Scientist: What surface does this nanobody cover on its target, the bacterial DUF861 domain-containing protein? These are the sequences.

Target: MRATRDELPILFGAEPATVRGADWEGLRAMIVSLPAGTDLAPVLKGLPNDLCPCPHWGYVLKGRIRVTYAEGEEILRAGDLFYLPPGHTPLVEEDVEFVEFSRPAEHQAVLDVVERNVAAAGAA

Starting nanobody: EVQLVESGGGLVQAGGSLRLSCVASGIAIELLQIAWYRQPPGNERDWVATINQKEIFYADSVKGRFTVSRDNAKNTLYLQMNSLEPEDTATYYCWDLLLMIWGQGTLVTVSS

Folding the sequences together gives this model.
């Protein structure tokens, strides 16, 4: 089975900030697009230590992401294969597109928190 | 409702300057992560700059010429555009990442 970015359903967001993906054989396969300046920290409130607990495996197609951990940070760039352990927060430094794989239940639990935080901000 | 409204566009000669405004209503602007985008005639929207709670980011094509600033008392974001060139001609939009809303745009035309 295969899909292009535009064939994958949107799990969260709208252009230019989308998480597109499908659940294939026990993994969530995603293509994520996020514009420069995106800081996910405000929408991760309520997760353990206000950090994303979902491990991610992936590959950066374009752009640059600063990933902050409890005890440091690292920069991911186009061409990097990556693993993000639990306890991370991304900040996008250049328009990014990346492939990501995660376990569906763990990823969905994060999306549910993000959706609640976005809804709460819009209601203010 | 939360809304973003751009203004300040117009016709300017190459080498000139303009300042665009993005006025937020319905929410304090310092709570938003706002980007400037531009859409040249017949082309896709291009990212220009973003301000979030931590930093300001610029596209390489505008670094040193464009400056973003925010006036929280007026609930307004500004884009100061200097040393304008004909390729800067576009409709300029502000966009909020958190709520995923667009303004309606303001047209900038740079004549040679």
């Amino acid at each position: 089975m295969r899909a292009t970015r535009d064939e994958l359903p949107i799990l969260f967001g709208a252009e230019p900030a989308t998480v597109r993906g499908a659940d294939w054989e026990g993994l969530r396969a995603m293509i994520v697009s996020l514009p420069a300046g995106t800081d996910l920290a405000p929408v991760l409130k309520g997760l353990p230590n206000d950090l994303c607990p979902c491990p991610h495996w992936g590959y950066v197609l374009k752009g640059r992401i600063r990933v902050t951990y409890a005890e440091g940070e690292e920069i991911l760039r186009a061409g990097d294969l990556f693993y993000l352990p639990p306890g991370h927060t991304p900040l996008v430094e250049e328009d990014v597109e990346f492939v990501e794989f995660s376990r569906p239940a763990e990823h969905q639990a994060v999306l549910d928190v993000v959706e609640r935080n976005v809804a709460a901000a819009g209601a203010a | 409702e939360v809304q973003l409204v751009e203004s300040g566009g117009g016709l300017v000669q190459a080498g000139g300057s303009l300042r665009l405004s993005c006025v937020a209503s319905g929410i304090a602007i310092e709570l938003l992560q706002i980007a400037w985008y531009r859409q040249p005639p017949g082309n896709e929207r291009d990212w220009v700059a973003t301000i979030n709670q931590k930093e300001i980011f610029y596209a390489d094509s505008v670094k040193g010429r464009f400056t973003v600033s925010r006036d929280n008392a007026k609930n307004t974001l500004y884009l100061q555009m200097n040393s304008l060139e004909p390729e800067d001609t576009a409709t300029y939009y502000c966009w909020d990442l958190l709520l995923m809303i667009w303004g309606q745009g303001t047209l900038v035309t740079v004549s040679s």

Colleague: It covers the target loop from Pro35 to Asp39, a neighboring loop around Pro16, strand residues including Arg66 and Leu91, and a helix around Ala121. Numbering is sequential along each chain, with no antibody scheme applied. All structures and binding effects here are computed predictions, not experimental findings.

Scientist: Take Leu98Ile in the binder's CDR3, where leucine just grazes target Val43 and Val118. What happens?

Colleague: The calculation favors it, so it becomes the baseline, the best design so far, on which the next is built. Isoleucine keeps those light contacts and also brushes target Ala121. Its branching may fit this nonpolar patch better.

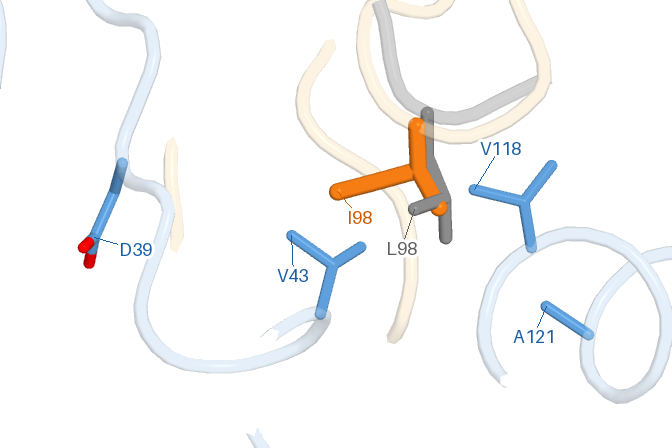
Binder Leu98Ile, with the old side chain gray, the new one orange, and target residues including Val43, Val118 and Ala121 blue. Here and below, any dashes link polar atoms that lie close in one sampled model; the discussion ignores those that don't recur across predictions.

Scientist: And Ala28Pro/Leu97Phe? Binder Ala28, in CDR1, has no lasting target contact, while Leu97 rests against target Pro35 and Thr38.

Colleague: The pair is favored, and both join Leu98Ile in the baseline. Pro28 makes no stable contact either, while Phe97 lies against target Ala17, Thr38 and Leu40. The ring plausibly fills the space between the loops, though this design alone cannot assign credit.

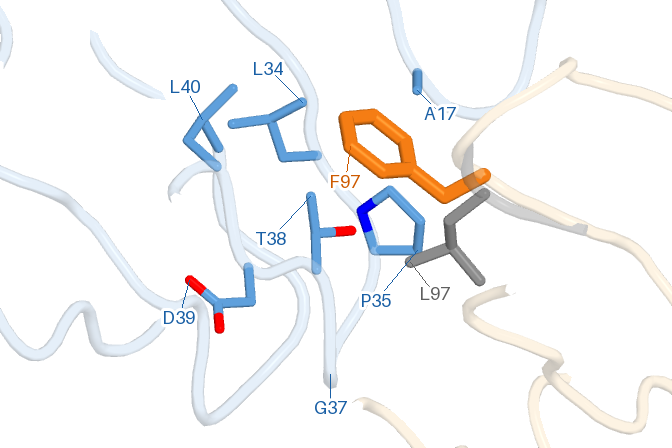
Binder Leu97Phe with target Ala17, Pro35, Thr38 and Leu40.

Scientist: What about Gly26Trp in CDR1, where glycine only skims target Ala124?

Colleague: It is disfavored by the calculation. Tryptophan still only skims Ala124, so the contacts don't explain the loss.

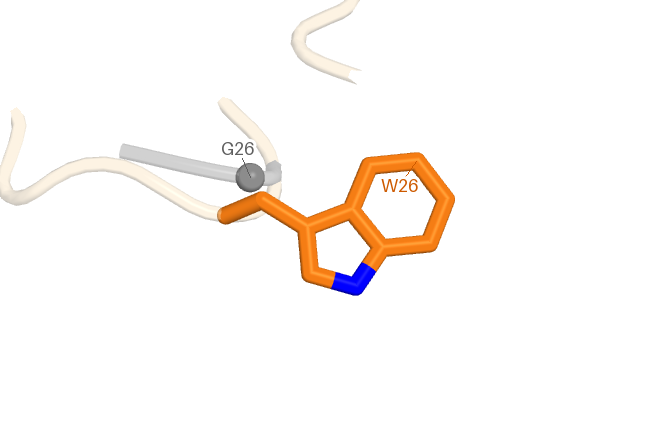
Binder Gly26Trp, with no target residue near enough to draw.

Scientist: Binder Glu55, in CDR2, forms a salt bridge with target Arg66, and Ile98 now leans on target Pro42. How does Glu55Pro/Ile98Phe fare?

Colleague: The calculation strongly disfavors it and cannot place the binder reliably. Proline removes the charge and may distort CDR2, while phenylalanine may crowd the target helices. Either could be responsible.

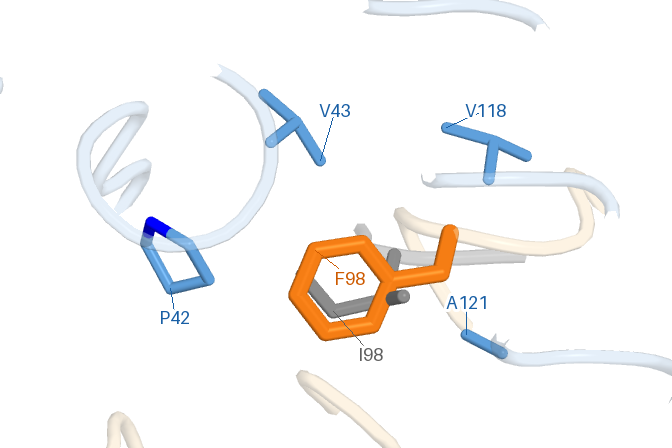
Binder Ile98Phe with target Pro42, Val43, Val118 and Ala121.

Scientist: In CDR1, Gln33 lies against target Asp39 and hydrogen-bonds to its backbone. What does Gln33Tyr do?

Colleague: It is heavily disfavored, with no dependable binding geometry. A bulky, rigid ring probably cannot reproduce the bond made by glutamine's amide.

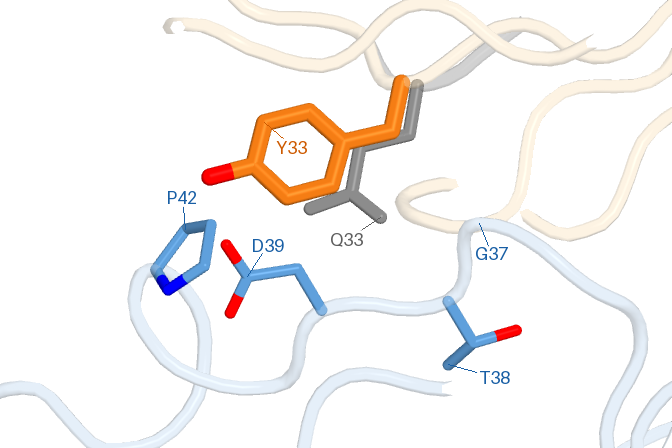
Binder Gln33Tyr with target Gly37, Thr38, Asp39 and Pro42.

Scientist: Consider Asn52Ile/Phe57Val in CDR2. Asn52 hydrogen-bonds to the backbone of target Gly37 and contacts Asp39, while binder Phe57 covers target Gly37, Leu91 and Glu93.

Colleague: The calculation disfavors this by a wide margin, leaving the complex uncertain. Isoleucine has no side-chain hydrogen-bonding group, and valine covers less surface than phenylalanine. Both losses may matter, but they aren't separated here.

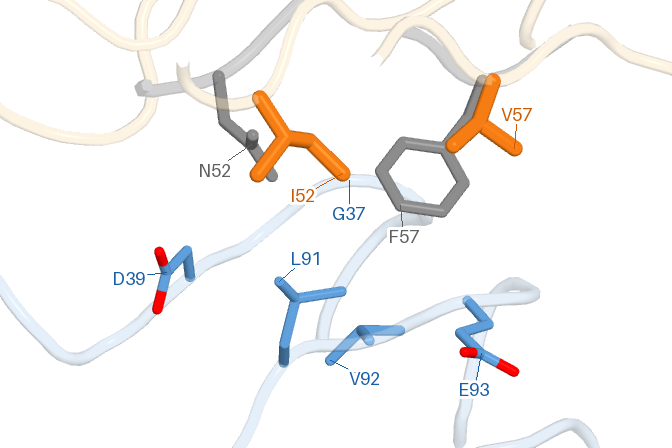
Binder Asn52Ile/Phe57Val laid onto the baseline pose, with target Gly37, Asp39, Leu91 and Glu93.

Scientist: Back at binder Gln33, with its bond to the target's Asp39 backbone, what about Gln33Leu?

Colleague: That is strongly disfavored, and no trustworthy pose emerges. Leucine is close to glutamine in size but nonpolar, which suggests that avoiding bulk is not enough and the amide itself matters.

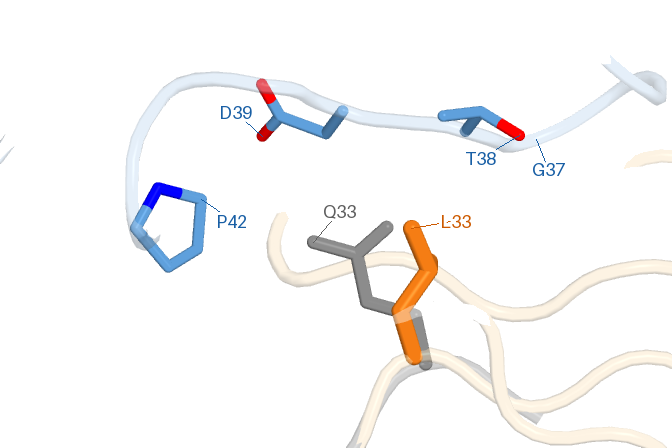
Binder Gln33Leu laid onto the baseline pose, with target Gly37, Thr38 and Asp39.

Scientist: How about Glu30Gly/Phe97Leu? Glu30, in CDR1, doesn't touch the target consistently, while Phe97 meets target Ala17, Thr38 and Leu40.

Colleague: The calculation disfavors it. Leu97 retains only Thr38, so lost packing is a likely cause, although glycine could also loosen CDR1.

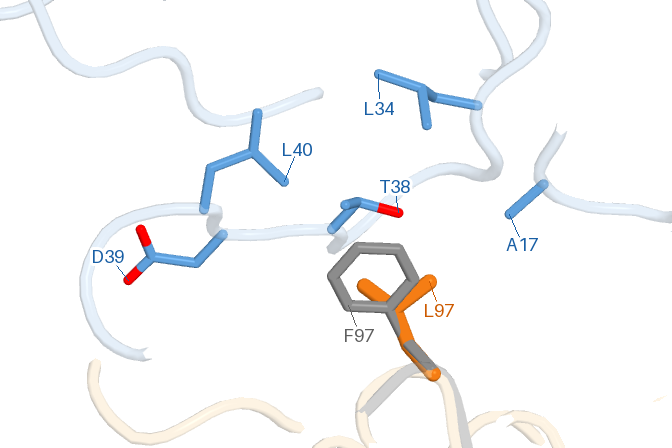
Binder Phe97Leu with target Ala17, Thr38 and Leu40.

Scientist: In CDR3, Trp95 sits against target Pro16, Ala17 and Pro35. What comes of Trp95Tyr?

Colleague: The design is sharply disfavored. Tyrosine keeps Pro16 but loses Ala17 and Pro35. Tryptophan's broader double ring apparently spans the nonpolar surfaces of both loops in a way tyrosine cannot.

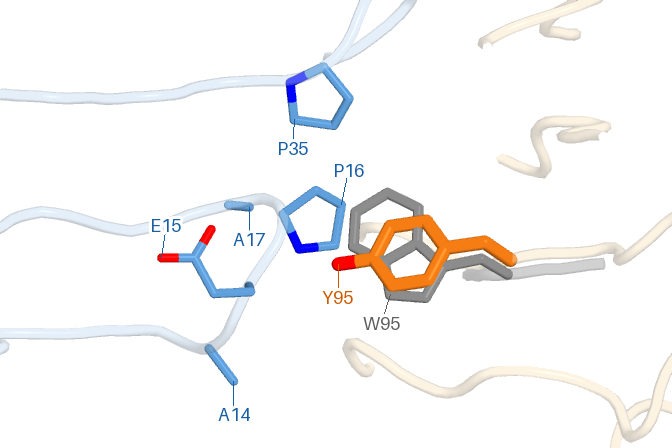
Binder Trp95Tyr with target Pro16, Ala17 and Pro35.

Scientist: And Glu55Gln, at the binder's salt bridge to target Arg66?

Colleague: It is disfavored by the calculation. The bridge disappears, and glutamine merely brushes target Leu91. Since the shape is nearly unchanged, the negative charge is probably what helps.

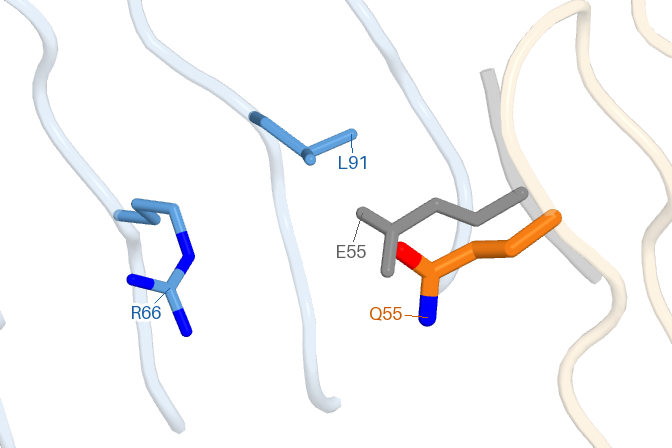
Binder Glu55Gln with target Arg66 and Leu91.

Scientist: Leu99, in CDR3, rests on the target helix at Ala121 and Gly122. How does Leu99Phe compare?

Colleague: The calculation disfavors it relative to the baseline. Phenylalanine touches the same residues, so the contacts offer no clear reason. A rigid ring may sit less comfortably on the helix.

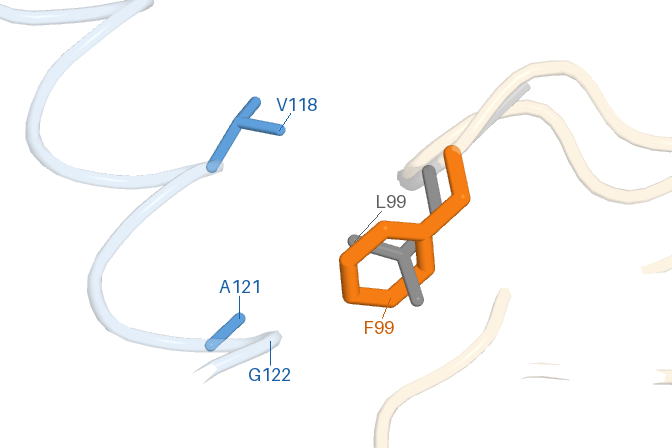
Binder Leu99Phe with target Val118, Ala121 and Gly122.

Scientist: Asn52Phe/Phe97Ser changes the binder residue bonded to target Gly37 and the ring against target Ala17, Thr38 and Leu40. What is predicted?

Colleague: It is greatly disfavored, and the binder's position is unresolved. Losing the amide and shrinking a hydrophobic ring to a small polar group could each hurt, so neither takes sole blame.

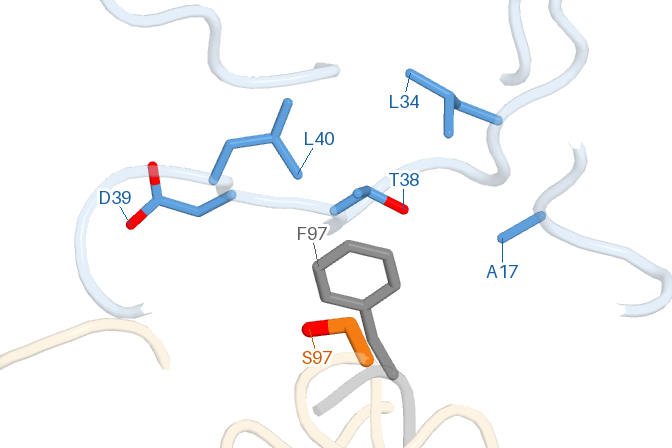
Binder Phe97Ser with target Ala17, Thr38 and Leu40.

Scientist: What of Gly26Leu/Asn52Tyr? The glycine grazes target Ala124, and the asparagine meets target Gly37 and Asp39.

Colleague: The calculation strongly disfavors the pair and yields no reliable arrangement. Tyrosine can hydrogen-bond, but its hydroxyl probably reaches too far to replace asparagine's amide. The leucine's share is unknown.

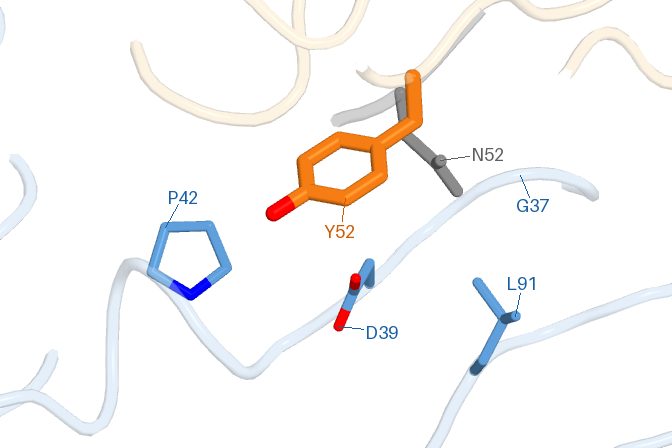
Binder Asn52Tyr with target Gly37, Asp39, Pro42 and Leu91.

Scientist: And Gly26Arg alone, at that glancing contact with target Ala124?

Colleague: It comes out about level, so the baseline keeps glycine. Arginine also hardly reaches Ala124. This peripheral position seems to accept some larger side chains, although tryptophan carries a cost.

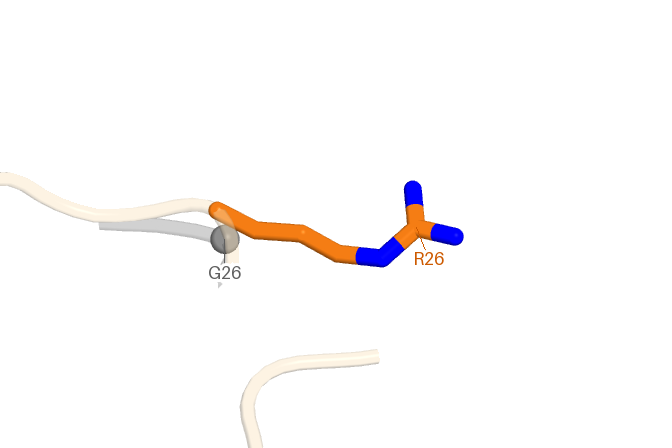
Binder Gly26Arg, with no target residue near enough to draw.

Scientist: What does Leu99Met do, where the binder's leucine meets target Ala121 and Gly122?

Colleague: The calculation has no real preference, and leucine stays. Methionine lies against Gly122 alone. Its flexible nonpolar chain may adapt to the helix more easily than phenylalanine's ring does.

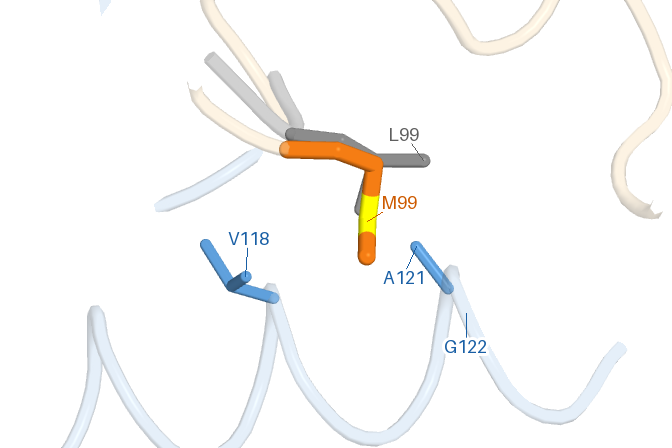
Binder Leu99Met with target Val118, Ala121 and Gly122.

Scientist: Suppose Asn52Val is the only substitution, replacing the binder amide that bonds to target Gly37 and touches Asp39.

Colleague: That design is heavily disfavored, with no convincing placement on the target. Changing this position alone is therefore enough for a large predicted loss, probably because valine cannot supply the hydrogen bond.

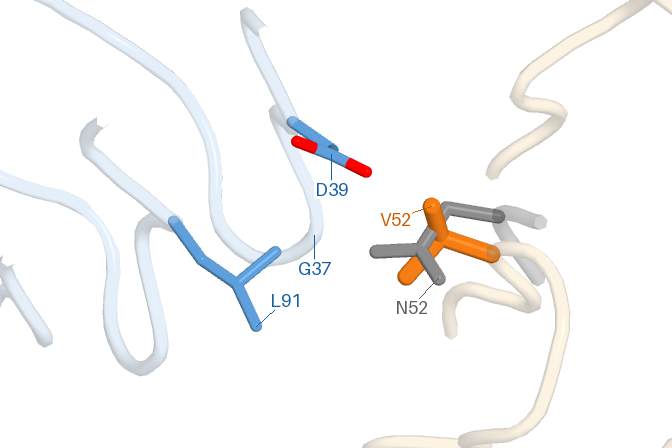
Binder Asn52Val with target Gly37, Asp39 and Leu91.

Scientist: Ile27, in CDR1, contacts target Ala121, and Lys54, in CDR2, forms a salt bridge with target Asp39. How does Ile27Ser/Lys54Arg fare?

Colleague: The calculation disfavors it. Serine scarcely reaches Ala121. Arginine keeps the salt bridge but brings its positive charge near target Arg66. Reduced packing, charge repulsion or both could account for the result.

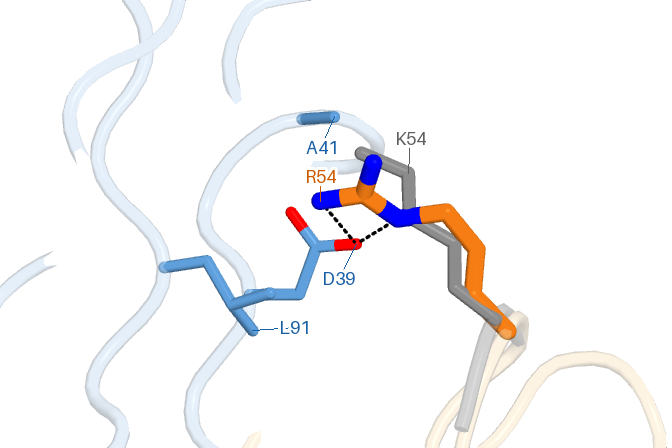
Binder Lys54Arg with target Asp39, Ala41 and Leu91.

Scientist: What about Gln33Asn, at the binder's hydrogen bond to the backbone of target Asp39?

Colleague: It is strongly disfavored, and the pose becomes uncertain. Asparagine keeps the amide but is one carbon shorter. Taken with tyrosine and leucine, this suggests the site needs both glutamine's chemistry and its reach.

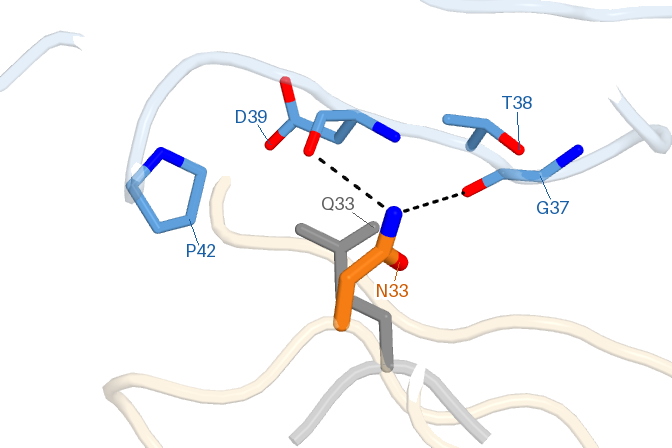
Binder Gln33Asn with target Gly37, Thr38, Asp39 and Pro42.

Scientist: And Phe97Leu by itself, where the binder's ring meets target Ala17, Thr38 and Leu40?

Colleague: The reversal is disfavored by the calculation. Leucine contacts target Pro35 and Thr38 but gives up Ala17 and Leu40. This isolates a predicted benefit of phenylalanine, likely from fuller hydrophobic packing.

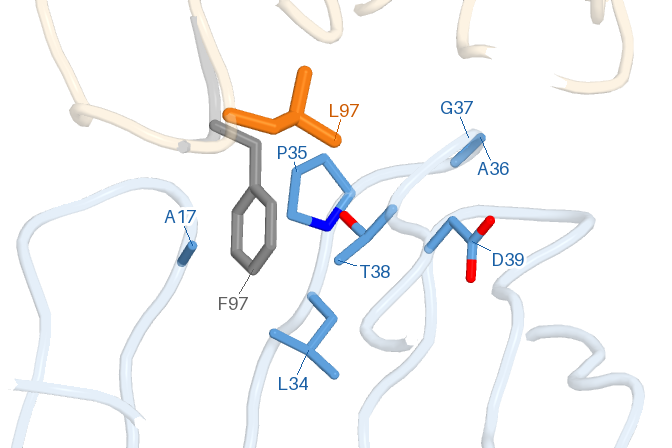
Binder Phe97Leu with target Ala17, Pro35 and Thr38.

Scientist: Where does that leave the baseline?

Colleague: The best design overall is Ala28Pro/Leu97Phe/Leu98Ile. The calculation strongly favors it over the start, with moderate confidence in the predicted interface. Pro28 is carried along without evidence of its own contribution.

Final nanobody: EVQLVESGGGLVQAGGSLRLSCVASGIPIELLQIAWYRQPPGNERDWVATINQKEIFYADSVKGRFTVSRDNAKNTLYLQMNSLEPEDTATYYCWDFILMIWGQGTLVTVSS

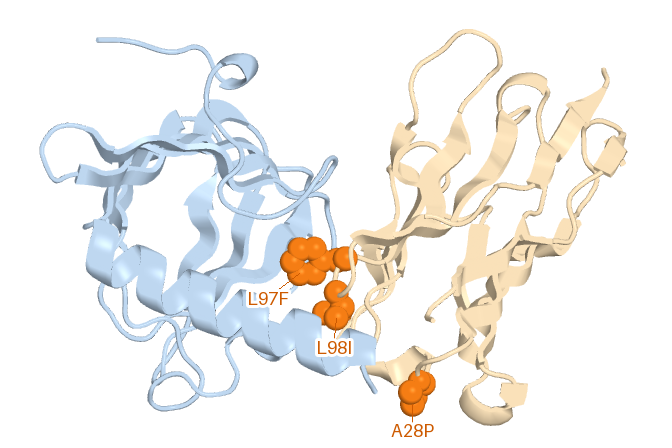
The final complex, with the target pale blue, the binder pale orange and the Ala28Pro/Leu97Phe/Leu98Ile side chains as orange spheres.

Scientist: So what does this target want from a binder?

Colleague: The predictions favor precisely placed amides facing its loop backbone: binder Gln33 for target Asp39, and binder Asn52 for target Gly37. They also favor a negative charge at binder position 55, opposite target Arg66. Binder Lys54 pairs with target Asp39 and binder Phe57 covers the strand near target Leu91, though neither is changed in isolation.

In CDR3, the preference is for nonpolar side chains matched to their sites. Trp95 and Phe97 supply broad rings between the target loops, isoleucine is preferred to leucine at 98, and leucine or methionine suits 99, against the helix.

The predictions argue against replacing either amide with a hydrophobic or aromatic group, shortening binder Gln33, neutralizing Glu55, or shrinking the rings at 95 and 97. They also disfavor adding aromatic bulk at binder positions 26 and 99, where it gains no new contact.